Biochemist: The target is a bacterial HAD family hydrolase: MHKFQSRPKAVLFDMDGVIIDSMPYHFIAWFETLKPMGVKVNSFDVYSREGENWRKTIADLLKRSKLEYCKKEIDRILPEKQRLFKKYFKRFIFKGTLETLCCLKKKGYLLGLVTGTYADSIKSVLPGDMYKLFDCIVSGDSTKHGKPHPEPYLTAAKKLNLKPKECAVVENSPLGTQSAKRAGMFCVAITSSLPVEYLKRADIIIDDIIELQKLFCGRH

The starting binder is a 63-residue minibinder: MRLRPVEENDVELTPEDLRELMREDPDITIVVVPRGDELYVVVRFRYDGRVYHAFLIIPLRRR

Where do they meet?

Structural biologist: Three binder strands and a loop cover target helices bearing F27, I28, F31, F44 and Y88, and the target's T191–P195 loop. Acidic D21, E32, E197 and D207 also line the site. All structures and outcomes here are computed, not measured.

Biochemist: The first candidate has F55L and I57F. Both original residues touch target F31, and F55 also touches F27. Do the mutations sacrifice predicted binding strength?

Structural biologist: Yes, so neither stays. The new side chains keep the same partners, leaving the loss unexplained by contacts.

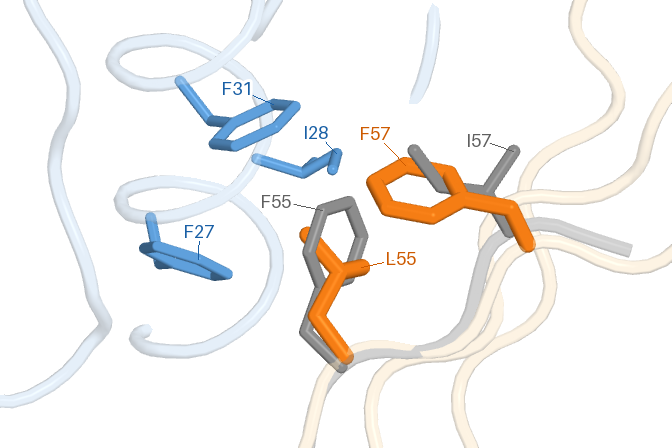
F55L and I57F by target F27, I28 and F31, with old side chains gray, new ones orange and target residues blue. Only one of the repeated predictions is pictured each time, with dashes for its possible hydrogen bonds; a bond that most other predictions lack is treated as absent in the text.

Biochemist: E7 hydrogen-bonds to target N42, E8 to Y198 and N9 to the S193 backbone, while R35 pairs with E32. E7F, E8D, N9D and R35D: keep or toss?

Structural biologist: Toss; predicted binding worsens. Despite new polar contacts, binder D9 sits near target E197 and D35 near E32, so repulsion probably contributes.

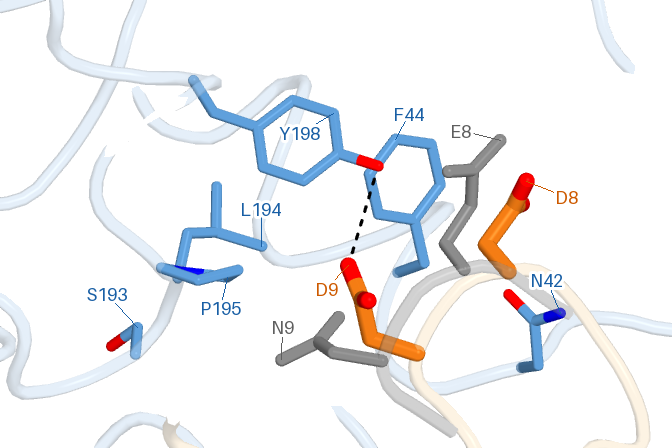
N9D and E8D near target F44, P195 and Y198.

Biochemist: Say whether T29R with R35I hurts or helps. T29 only grazes target D21, and R35 has that E32 salt bridge.

Structural biologist: It helps in the prediction, giving the best design so far. R29 forms a salt bridge and backbone hydrogen bond with target D21 and rests against F92. I35 lies against target E32 and Y88, while binder Y40 gains hydrogen bonds to E32 and K35. Either mutation could be responsible.

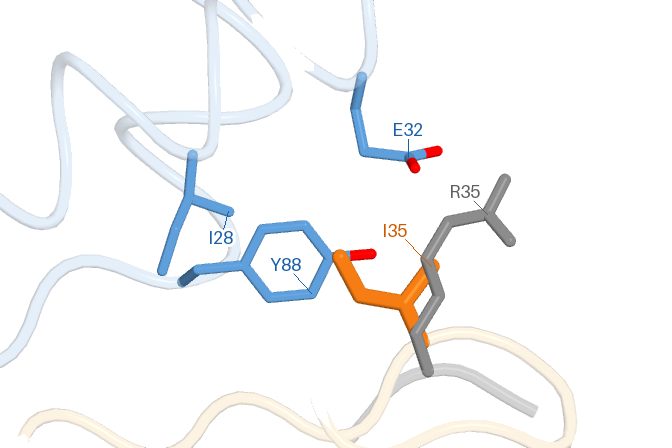
R35I beside target I28, E32 and Y88.

Biochemist: On that design, do E7Q, R29A, V33Q and I35Q sacrifice strength? Besides the contacts just described, V33 nestles against target Y25, I28 and Y88.

Structural biologist: Yes, predicted strength falls sharply. Q7 still bonds to target N42, but A29 cannot pair with D21, and Q33 loses Y25. The missing salt bridge and two polar replacements for hydrophobic residues are plausible causes.

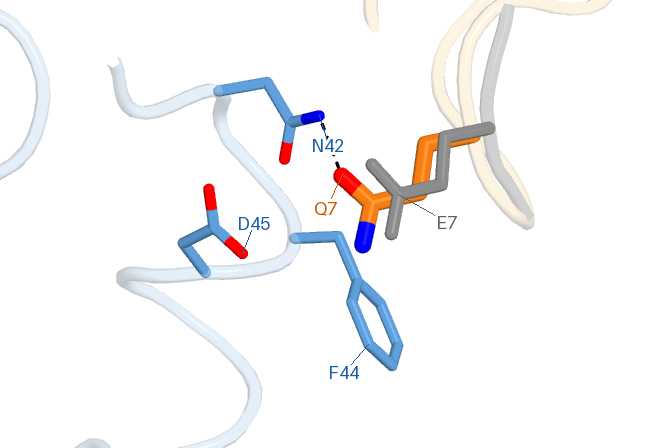
E7Q near target N42, F44 and D45.

Biochemist: E7R, E8K, R29H and R50K: keep or toss? E7 lies near target D45, E8 touches F44 and Y198, R29 holds D21, and R50 meets P195 and E197.

Structural biologist: Either; predicted binding is about unchanged, so the best design so far stands. R7 pairs with target D45 but approaches R64, and K8 loses Y198. H29 still hydrogen-bonds to D21 and K50 keeps both partners, perhaps preserving what matters.

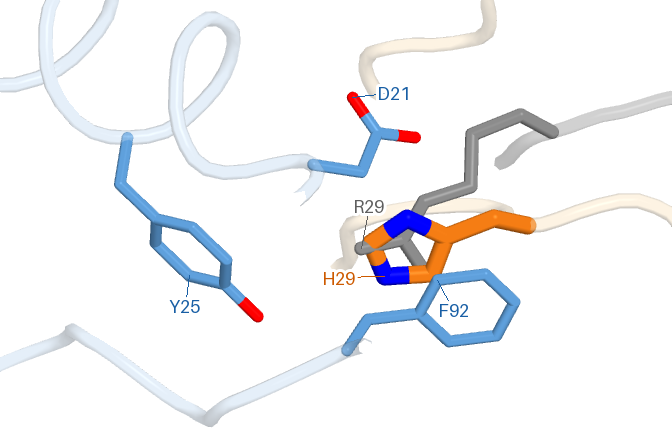
R29H beside target D21, Y25 and F92.

Biochemist: Do V33I, V42Y, R44Y and H53L hurt or help? V33 and V42 flank target I28, R44 pairs with D21, and H53 touches S43, Y47 and the S193 backbone.

Structural biologist: They hurt predicted binding badly and are dropped. I33 keeps its partners and Y42 bonds to target Y47, but Y44 gives up the salt bridge and leucine cannot hydrogen-bond to S193. Those polar losses may outweigh the additions.

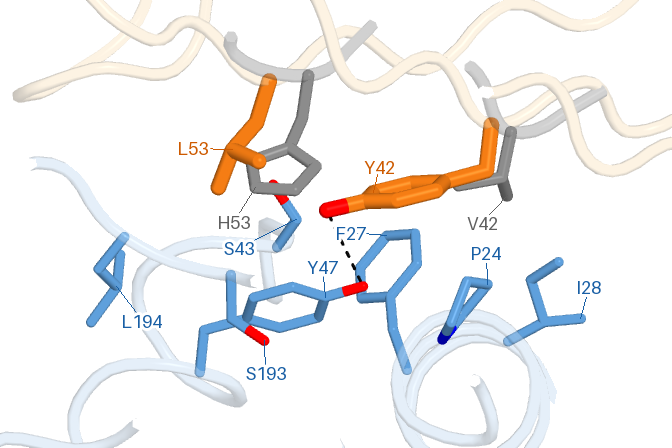
V42Y and H53L among target P24, F27, Y47 and S193.

Biochemist: Do V6T, E8P, N9V and V42A sacrifice strength? V6 has no lasting contact, E8 and N9 bond to target Y198 and S193, and V42 touches P24, F27 and I28.

Structural biologist: No, predicted strength is roughly preserved, though they aren't adopted. V9 settles against target F44, L194 and P195, possibly offsetting the lost hydrogen bonds. A42 reaches only I28.

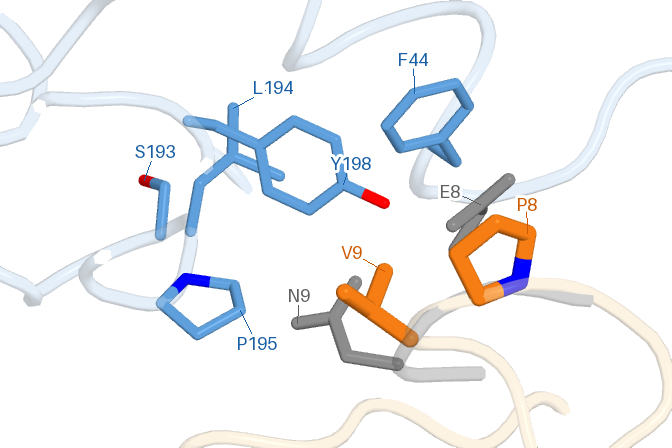
N9V and E8P near target F44, L194, P195 and Y198.

Biochemist: Now E7A with E8P, N9V and V42A. E7 bonds to target N42 and lies near D45. Keep or toss?

Structural biologist: Keep; predicted binding improves, making this the best design so far. V9 contacts target F44, L194, P195 and Y198, a hydrophobic cluster suited to valine. The difference from the previous candidate is E7A in place of V6T. Removing a negative charge near D45 may help, although E7 also loses that proximity in the previous candidate.

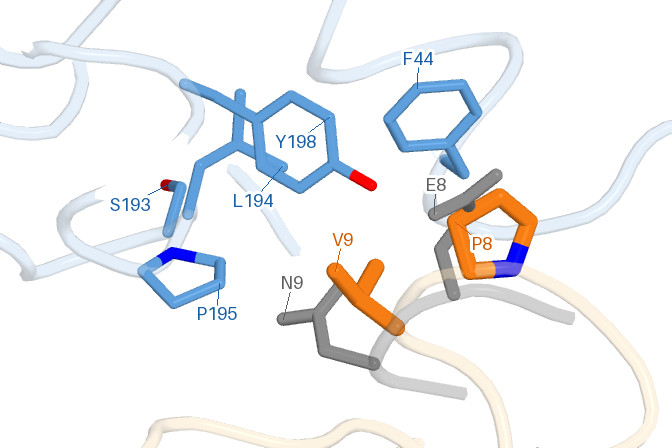
N9V and E8P, in the E7A candidate, near target F44, L194, P195 and Y198.

Biochemist: From there, say whether A7H, A42L, R44H and F55Y hurt or help. A7 skims target N42, A42 touches I28, R44 pairs with D21, and F55 meets F27 and F31.

Structural biologist: They hurt, by prediction, and are discarded. H7 bonds to target N42, L42 adds P24 and F27, and Y55 keeps its partners. However, H44 abandons D21 for S192, and binder V33 and I57 each lose a hydrophobic contact, which may explain the decline.

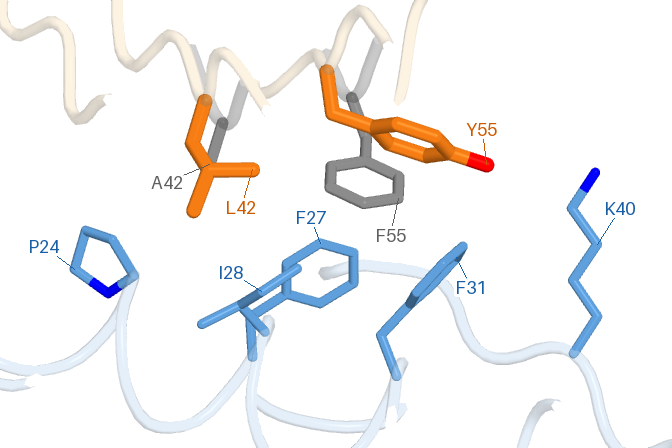
F55Y and A42L near target P24, F27, I28 and F31.

Biochemist: Do P8Q, V33Y, P34R and R50F sacrifice strength? P8 touches target F44, V33 sits among Y25, I28 and Y88, P34 brushes Y88, and R50 pairs with E197.

Structural biologist: Yes, the predicted loss is large. F50 forfeits the salt bridge, R34 finds no stable partner, and Y33 loses target I28. Binder I35 and Y40 also shed contacts, suggesting that tyrosine crowds this patch.

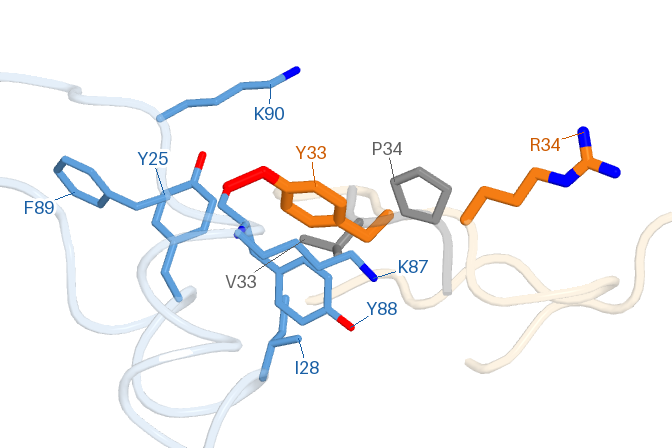
V33Y and P34R near target Y25, I28 and Y88.

Biochemist: P8 rests on target F44, and R50 on P195 beside E197. P8L and R50K: keep or toss?

Structural biologist: Toss; modelled binding weakens. L8 still touches F44, and K50 keeps the salt bridge but leaves P195. An earlier candidate with K50 retains that contact and holds level, so lysine isn't necessarily the culprit. Losing proline's stiffness in the loop could matter.

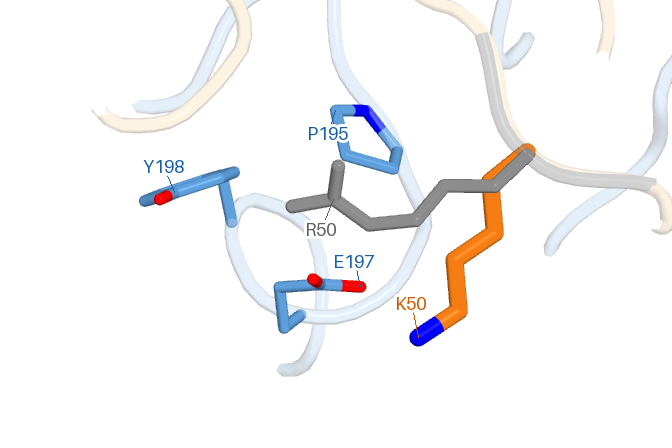
R50K beside target P195, E197 and Y198.

Biochemist: Do R29V, I35K, Y40M and V51H hurt or help? R29 holds target D21, I35 touches E32 and Y88, Y40 bonds to E32, and V51 covers L194 and P195.

Structural biologist: They hurt in the model and are set aside. Binder K35 pairs with target E32 but leaves Y88. V29 loses the salt bridge, M40 the hydrogen bond, and H51 the hydrophobic contacts. One new ion pair apparently cannot repay all that.

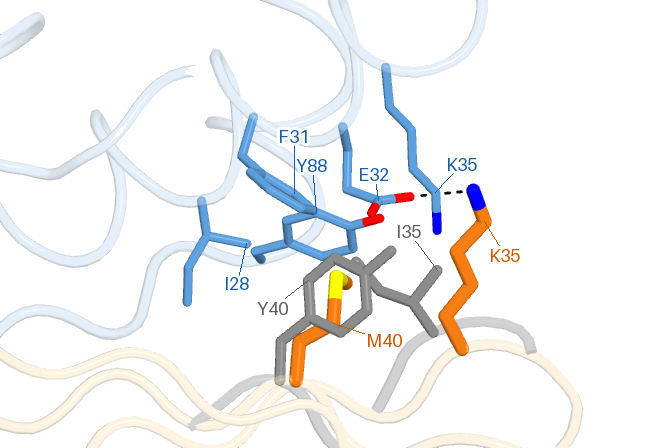
Y40M and I35K near target F31, E32 and Y88.

Biochemist: Do P8M, I35H, R46S and F55L sacrifice strength? P8, I35 and F55 touch target aromatics, while R46 hydrogen-bonds to T191 and pairs with D207.

Structural biologist: Yes, predicted strength drops. M8 and L55 keep their partners, and H35 bonds to target Y88. S46 loses the arginine's whole network, the likeliest cause, though it isn't tested alone.

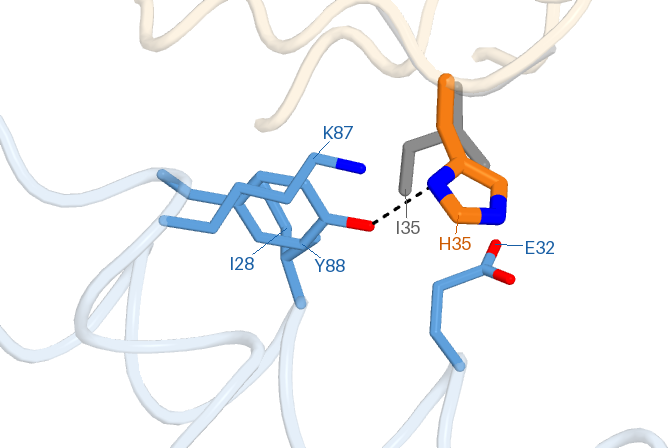
I35H beside target E32, K87 and Y88.

Biochemist: A42 touches target I28, and H53 meets S43, Y47 and the S193 backbone. A42Q and H53Q: keep or toss?

Structural biologist: Either; computed binding is essentially unaffected, and the best design so far remains. Q42 adds hydrogen bonds to target S43 and Y47. Q53 preserves the S193 backbone bond, suggesting that glutamine can stand in for histidine.

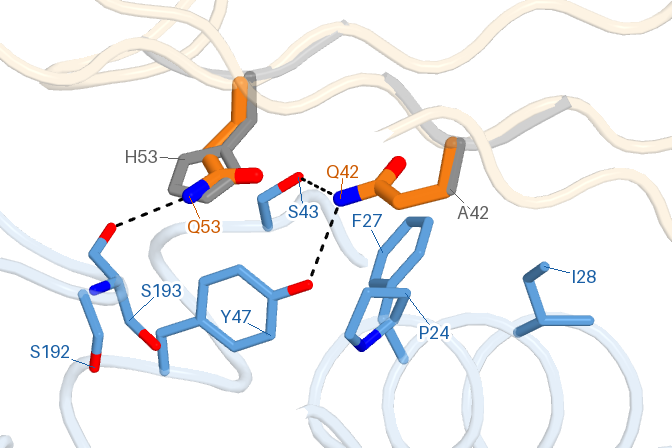
H53Q and A42Q near target S43, Y47 and S193.

Biochemist: Say whether P8E, R46Q, R50L and V51Q hurt or help. P8 touches target F44, R46 and R50 pair with D207 and E197, and V51 covers L194 and P195.

Structural biologist: They hurt predicted binding and aren't kept. E8 stays on F44 and Q51 gains backbone hydrogen bonds, but Q46 and L50 disengage. Losing two salt bridges probably dominates.

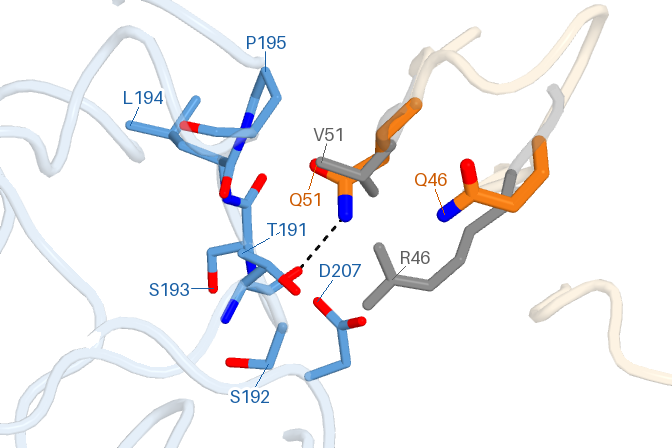
V51Q and R46Q near target T191, L194, P195 and D207.

Biochemist: Which design is best overall?

Structural biologist: The one with E7A, E8P, N9V, T29R, R35I and V42A. It is predicted to bind far better than the start, with a confidently modelled interface: MRLRPVAPVDVELTPEDLRELMREDPDIRIVVVPIGDELYVAVRFRYDGRVYHAFLIIPLRRR

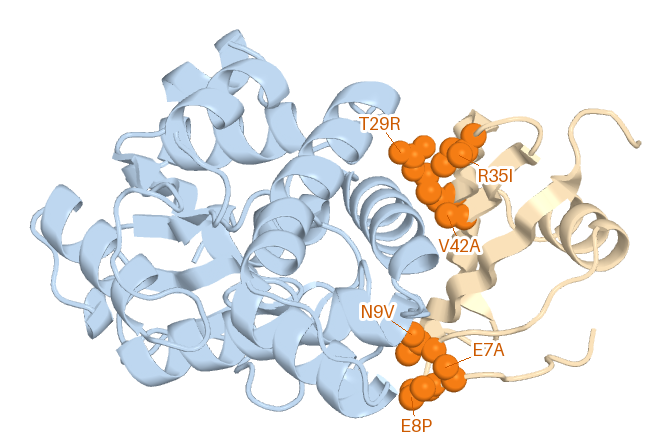
The final complex, with the target pale blue, the binder pale orange and side chains differing from the start as orange spheres.

Biochemist: What does this target want from a binder?

Structural biologist: The predictions favor hydrophobic contacts ringed by positive charges, though mutations come in groups, so individual roles are inferred. Binder arginines at 29, 44, 46 and 50 meet target D21, D207 and E197, with histidine apparently tolerable at 29.

Compact hydrophobic residues suit binder positions 9 and 51, against target L194 and P195, and 31, 33 and 35, along the Y25, I28 and Y88 surface. Binder Y40, F55 and I57 cover target F31. In the binder's loop, A7 and P8 accompany V9, while D10 hydrogen-bonds to the target's S43 and F44 backbone. Position 53 seems to need a hydrogen-bonding side chain for S193, and 42 accepts alanine or glutamine.

The predictions argue against placing acids beside target E32 or E197, putting tyrosine or glutamine at binder position 33, and trading the arginines for side chains that cannot engage the target's acids.